Target, a Rieske 2Fe-2S domain-containing protein from a Deltaproteobacteria bacterium: MIPVADLGEVPPGRKLGRRVAGTRILLVNAGSGIHAYEDRCRHRDVPLCDGKLEQGVLTCPAHEWRYDADTGCAIERPGVRLRRFPVRIEAARILVDIGGSR

Starting nanobody, numbered sequentially along the chain: QVQLQESGGGLVQAGGSLRLSCAASGRDISNFIMAWFRQTPGKEREFVAAIKMSNGRTLYADSVKGRLTISRGNAKNTVSLQMNVLKPDDTAVYYCAAEDMSAPEPSDYWGQGTQVTVSS

A model of the two together, with the target as the first chain:
């Protein structure tokens, strides 16, 4: 587990992109908790941190593919998902496991 | 493991309305995203609308804004697509699709489709 950000950096309704140990991480808070995904759209490899997060829907800035923020499921492409990483909150820090789970 | 069956397609005049239904069997769908797609010959399937079954959140393609409404159906394990002010351009085979959001690995399920034909 690697520290990625402080909890206060990602309040409800916000997202945050970070590069940690050579991996691009997208942190998303849709109001129900923090989720961590690879910061890469599955269509064109564009950073999702540059897109929109509105009402639990994450929109890629390039061709506007839309993802469910709580699961990473591509809404318009059933069977396609963002790569998800395990998250833990400790002492107001957001920790992410980038090496153990795909 | 999940089977989807569409119904409600048919012939309708422009300006008319039609209600499609999709029934899922084999599993409870309360943790699924359910969706409608459509396809005309020679073109890729086009996203129409989706609903997150757990909370009712909907999403629509821009091309159908204000005319089509996806909802959870009255019967258990069903979704509906209400289609209003239909245009000849809405003529297509409409497919029900599903994804189990609780599954650890992605999977998708598709119905066989129902034809909608809008005459001028």
């Amino acid at each position: 587990m690697i520290p990625v950000a402080d909890l206060g950096e990602v309040p409800p309704g916000r997202k945050l992109g970070r590069r940690v140990a050579g991996t691009r991480i997208l942190l998303v808070n849709a109001g129900s908790g923090i989720h961590a995904y690879e910061d890469r759209c599955r269509h064109r490899d564009v950073p999702l941190c540059d897109g929109k997060l509105e009402q639990g829907v994450l929109t890629c800035p390039a061709h506007e593919w839309r993802y469910d923020a709580d699961t990473g499921c591509a809404i318009e492409r059933p069977g396609v998902r963002l790569r998800r990483f395990p998250v833990r909150i400790e002492a107001a820090r957001i920790l992410v496991d980038i090496g153990g789970s795909r | 493991q999940v089977q989807l069956q569409e119904s409600g397609g048919g012939l309708v005049q422009a300006g008319g309305s039609l209600r499609l239904s999709c029934a899922a069997s084999g599993r409870d769908i309360s943790n699924f995203i359910m969706a409608w797609f459509r396809q005309t010959p020679g073109k890729e399937r086009e996203f129409v609308a989706a609903i997150k079954m757990s909370n009712g959140r909907t999403l629509y393609a821009d091309s159908v804004k204000g005319r089509l409404t996806i909802s959870r159906g009255n019967a258990k394990n069903t979704v509906s697509l209400q289609m209003n002010v239909l245009k000849p351009d809405d003529t297509a085979v409409y497919y029900c699709a599903a994804e189990d959001m609780s599954a650890p690995e992605p999977s998708d399920y598709w119905g066989q489709g129902t034809q909608v034909t809008v005459s001028s």

All structures and binding outcomes here were predictions, with no affinity measurements behind them.

P104S, in the binder's CDR3, was predicted to be severely damaging. Pro104 had only grazed target Arg81, yet the mutant could not be placed reliably on the target. Proline restricts the backbone, so it may have mattered for loop shape.

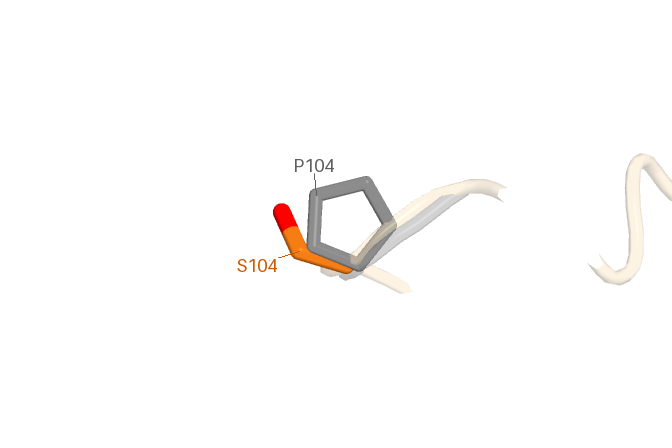
P104S, with the old side chain gray and the new one orange; target residues, blue in close-ups, lay too far away to be drawn. Throughout, dashed lines are the polar contacts of just the one model drawn; only those that persist from model to model count as bonds in the text.

E99H/P106D/D108L, also in CDR3, was predicted to be tolerated, and the starting design remained the incumbent. His99 kept target Pro78 but lacked the glutamate's contact with Cys73, hydrogen bond to Gly79 and salt bridge with Arg81. Asp106 and Leu108 also made less contact. New interactions, binder Ile33 with target Asp68 and the binder's Pro104 backbone with Arg81, may have compensated.

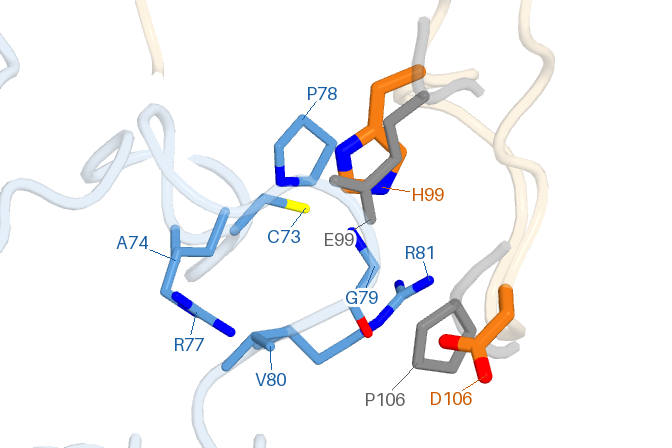
E99H and P106D beside target Cys73, Pro78, Gly79 and Arg81.

D100N/A103T/P104S came out far behind in the prediction. The backbones of binder Asp100 and Ala103 had hydrogen-bonded to target Arg81, but the mutant had no dependable binding mode. P104S had done similar damage alone, so the other mutations could not be judged.

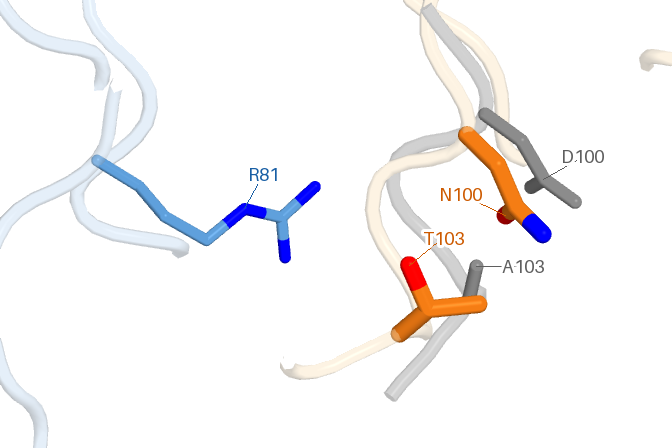
A103T and D100N near target Arg81.

D100T left predicted binding about the same. Thr100 just brushed target Cys73, while binder Ile33 gained contact with Asp68. Target Arg81 lost its bonds to binder residues 99, 100 and 103, suggesting that this polar network was dispensable. The mutation was not kept.

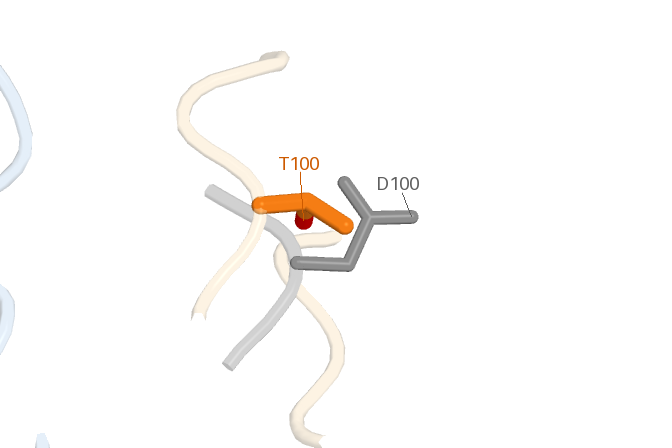
D100T, with no target residue near enough to draw.

A97D/E105T/S107R was expected to be a much weaker binder. The original CDR3 residues had lightly touched target Pro78, Arg81 and Gly79, respectively. No credible complex emerged, and those faint contacts did not identify the mutation responsible.

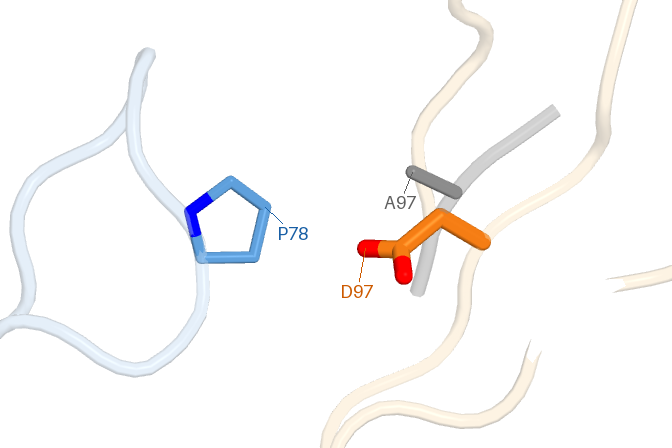
A97D next to target Pro78.

E105S was predicted to diminish binding sharply. Binder Glu105 had hardly reached target Arg81, but with serine the nanobody's placement became uncertain. Longer-range attraction to the arginine, or an effect on loop shape, might have been involved.

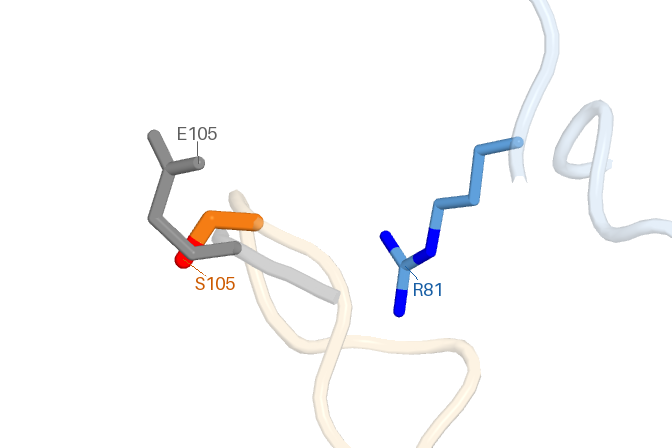
E105S near target Arg81.

R57Y, in CDR2, was predicted to boost binding and became the incumbent. Arg57 had formed a salt bridge with target Asp68 and a hydrogen bond to the Gly56 backbone. Tyrosine gave up both, kept contact with target Val57 and added Ile75, so its ring plausibly suited these nonpolar side chains. Among other adjustments, binder Lys52 lost its salt bridge with target Asp70.

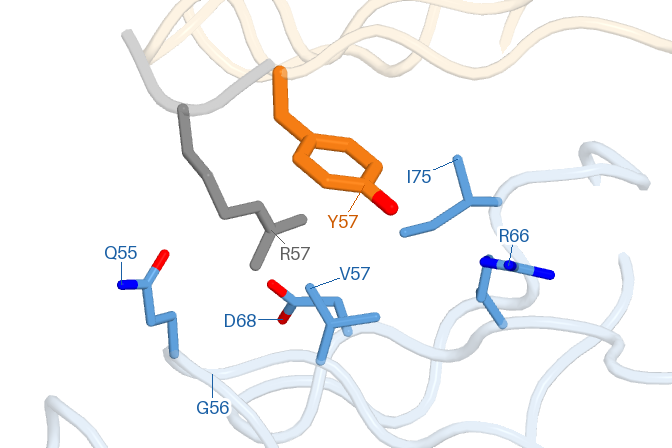
R57Y among target Gly56, Val57, Asp68 and Ile75.

With Y57I/E99S/S107T, predicted binding was far weaker. The mutations removed the ring lying against target Val57 and Ile75 and the charge paired with Arg81, and altered a marginal contact near Pro78. The mutant had no trustworthy pose, and the three effects could not be separated.

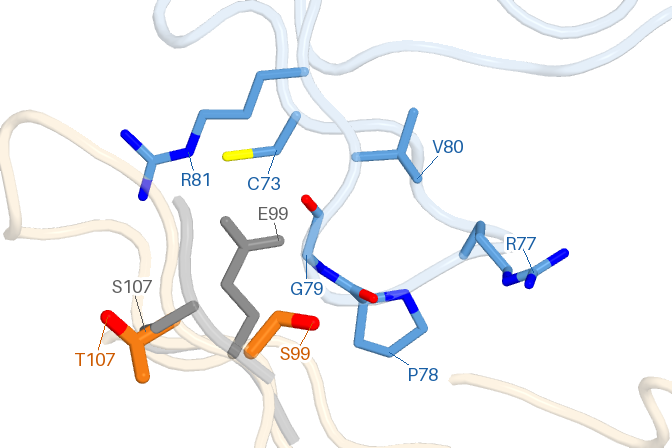
E99S and S107T laid onto the earlier design's pose, near target Cys73, Pro78, Gly79 and Arg81.

S107D was predicted to be highly damaging. Binder Ser107 had only skimmed target Pro78 and Gly79, and with aspartate no reliable complex was found. The contacts did not explain so large a loss.

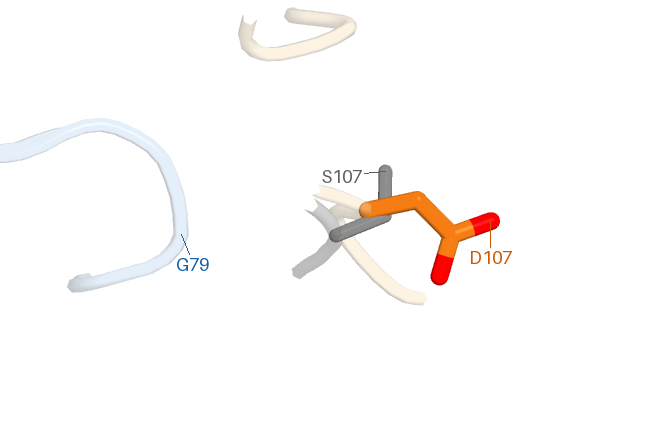
S107D laid onto the earlier design's pose, beside target Gly79.

E99M/S107D/D108Y came out ahead in the prediction and was carried forward. The pose shifted. Met99 rested against target Cys73, giving up the glutamate's bonds to Gly79 and Arg81. Tyr108 kept contact with target Pro78 and hydrogen-bonded to the Ile75 backbone, while binder Ile33 settled against Asp68 and Ile75. Larger, uncharged side chains probably suited this patch, although neither was tested alone. Asp107 stayed peripheral, and its earlier harm apparently depended on the surrounding sequence or pose.

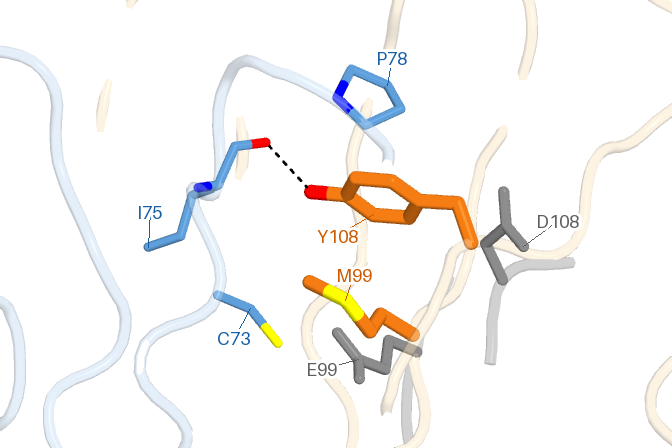
E99M and D108Y with target Cys73, Ile75 and Pro78, the old binder laid onto the new pose.

D107W was expected to give a weaker binder. Asp107 had made glancing contact with target Pro78 and Gly79, whereas tryptophan found no lasting partner. Its large ring may simply have been left exposed.

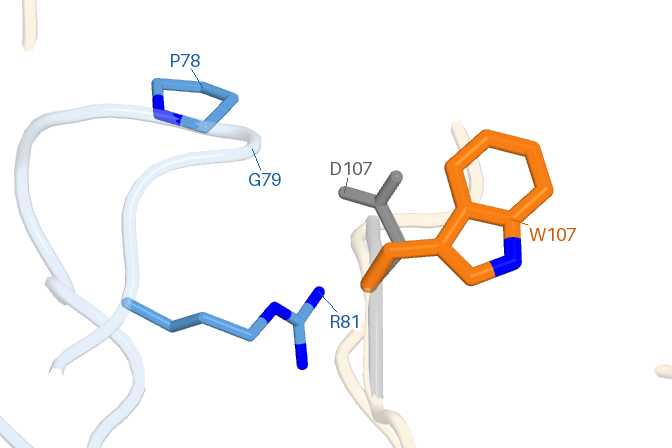
D107W near target Pro78, Gly79 and Arg81.

I33H, in CDR1, was predicted to diminish binding. Histidine preserved the isoleucine's contacts with target Asp68 and Ile75 and even added a hydrogen bond to Asp68. However, binder Lys52 and Asn55 lost their hydrogen bonds to the target backbone at Gly56 and Gln55. The polar ring may have fitted less well and unsettled neighbouring CDR2.

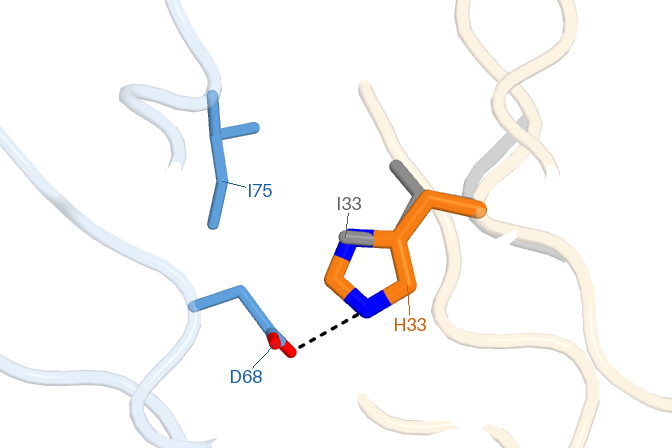
I33H against target Asp68 and Ile75.

M101E, in CDR3, was predicted to be advantageous and joined the incumbent. Like methionine, Glu101 lay against target Asp68 and Thr71, but it brought a negative charge close to Asp68 and Asp70, normally a liability. Binder Lys52 meanwhile regained its salt bridge with Asp70 and lost its hydrogen bond to Gly56. The glutamate might have helped position that lysine, though the contacts did not establish this.

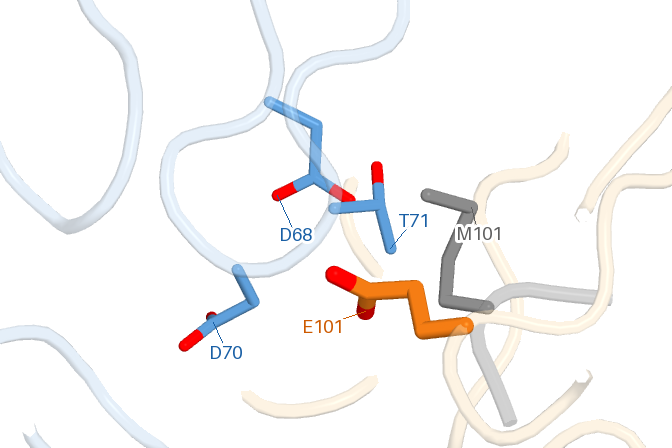
M101E beside target Asp68, Asp70 and Thr71.

I33G/L59F/E101I came out behind in the prediction. Gly33 had no side chain to reach target Asp68 and Ile75, while Phe59 in CDR2 kept Arg66 and Ile75 and added Glu76. Ile101 retained only target Thr71. Binder Lys52 lost Asp70, and the binder's Tyr60 backbone lost its hydrogen bond to Arg66. Together these losses seemed to outweigh the added contact and the relief of charge repulsion.

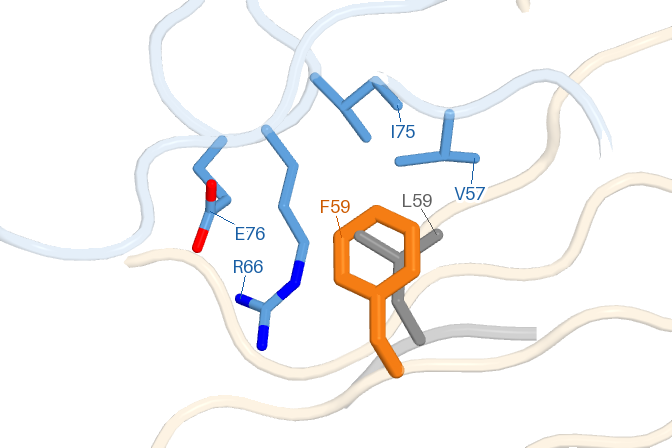
L59F among target Val57, Arg66, Ile75 and Glu76.

For I33H/N55L/Y57Q, predicted binding was much weaker. His33 again hydrogen-bonded to target Asp68. Leu55 touched target Gln55 without the asparagine's hydrogen bond, and Gln57 kept Gln55 but lost the tyrosine's contacts with Glu54 and Val57. Binder Tyr60 also lost its bond to Arg66. A new salt bridge from binder Asp107 to target Arg81 evidently did not compensate.

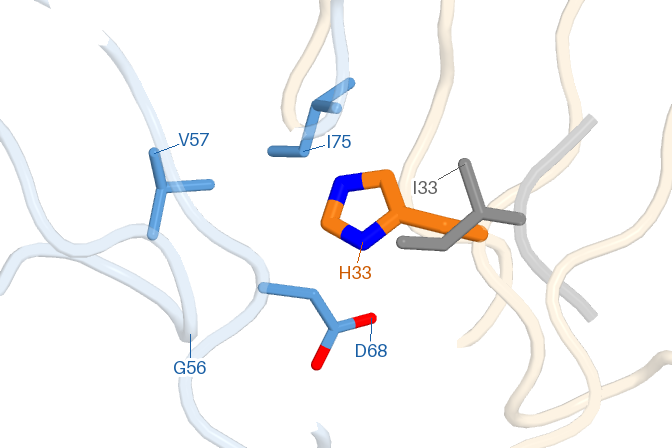
I33H with target Gly56, Val57, Asp68 and Ile75.

P106S/D107N/Y108Q was predicted to be very damaging. Pro106 had nestled against target Thr71 and Cys73, its backbone bonded to Arg81, whereas serine scarcely reached them. Asn107 made no stable contact, and Gln108 kept target Pro78 but lost the hydrogen bond to Ile75. Binder Tyr57 and Tyr60 lost hydrogen bonds too, suggesting that the disturbance spread beyond CDR3.

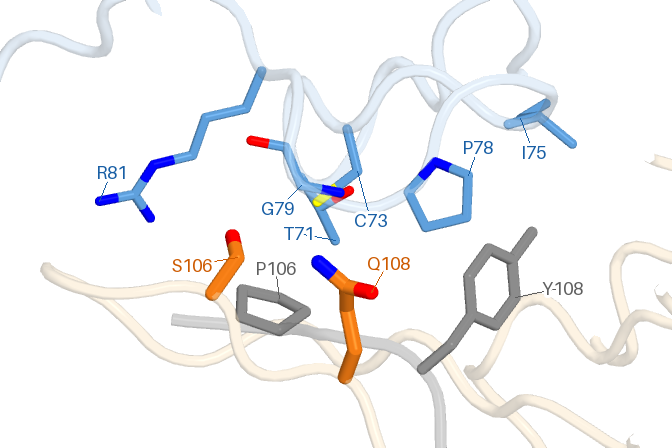
P106S and Y108Q near target Thr71, Cys73, Ile75, Pro78 and Arg81.

Y57T came out about level in the prediction, and tyrosine was retained. Tyr57 had hydrogen-bonded to target Glu54 and touched Gln55 and Val57. Threonine engaged only Gln55, including a hydrogen bond to its backbone. In this setting, neither the ring nor the Glu54 bond appeared essential.

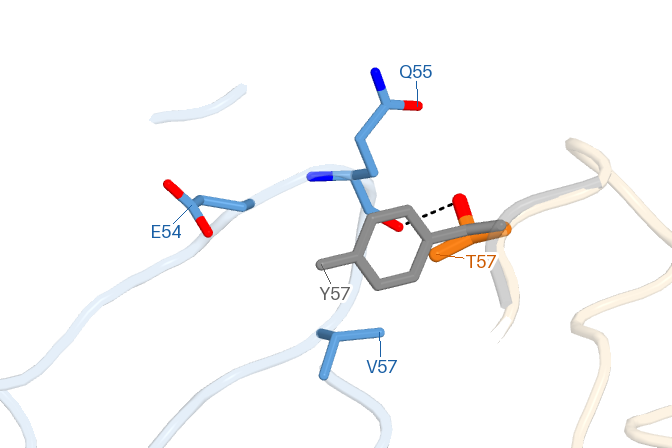
Y57T beside target Glu54, Gln55 and Val57.

The best design carried R57Y/E99M/M101E/S107D/D108Y. It had a confidently modelled interface and was expected to be a far stronger binder than the start.

Final sequence: QVQLQESGGGLVQAGGSLRLSCAASGRDISNFIMAWFRQTPGKEREFVAAIKMSNGYTLYADSVKGRLTISRGNAKNTVSLQMNVLKPDDTAVYYCAAMDESAPEPDYYWGQGTQVTVSS

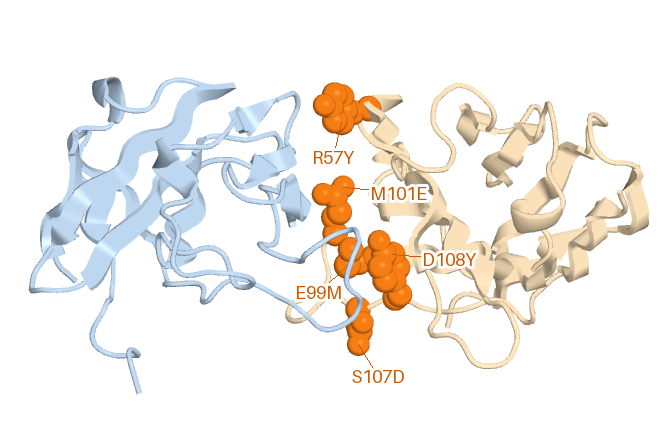
The whole final complex, with the target pale blue, the binder pale orange and side chains that differ from the start as orange spheres.

Overall, the predictions favored nonpolar or aromatic cover for target Cys73, Ile75 and Pro78. The binder supplied it through Ile33, Leu59, Met99, Pro106 and Tyr108, supported by framework Phe37 and Trp110, with Phe47 against neighbouring Glu76. At target Asp68 and Asp70, the favored arrangement was a positive Lys52 on the binder together with Glu101. Binder position 57 did well with an uncharged, hydroxyl-bearing tyrosine or threonine. Hydrogen bonds from binder Asn55 and Tyr108 to the target backbone, and from the Tyr60 backbone to target Arg66, looked worth preserving, although their contributions were never isolated.

The predictions disfavored histidine at binder position 33, tryptophan at 107 and, in the starting loop, serine at 104 or 105. Asp107 was accepted only once Met99 and Tyr108 came with it. CDR3 residues that hardly met the target were therefore not safe to change freely, and an added hydrogen bond or salt bridge did not guarantee stronger predicted binding.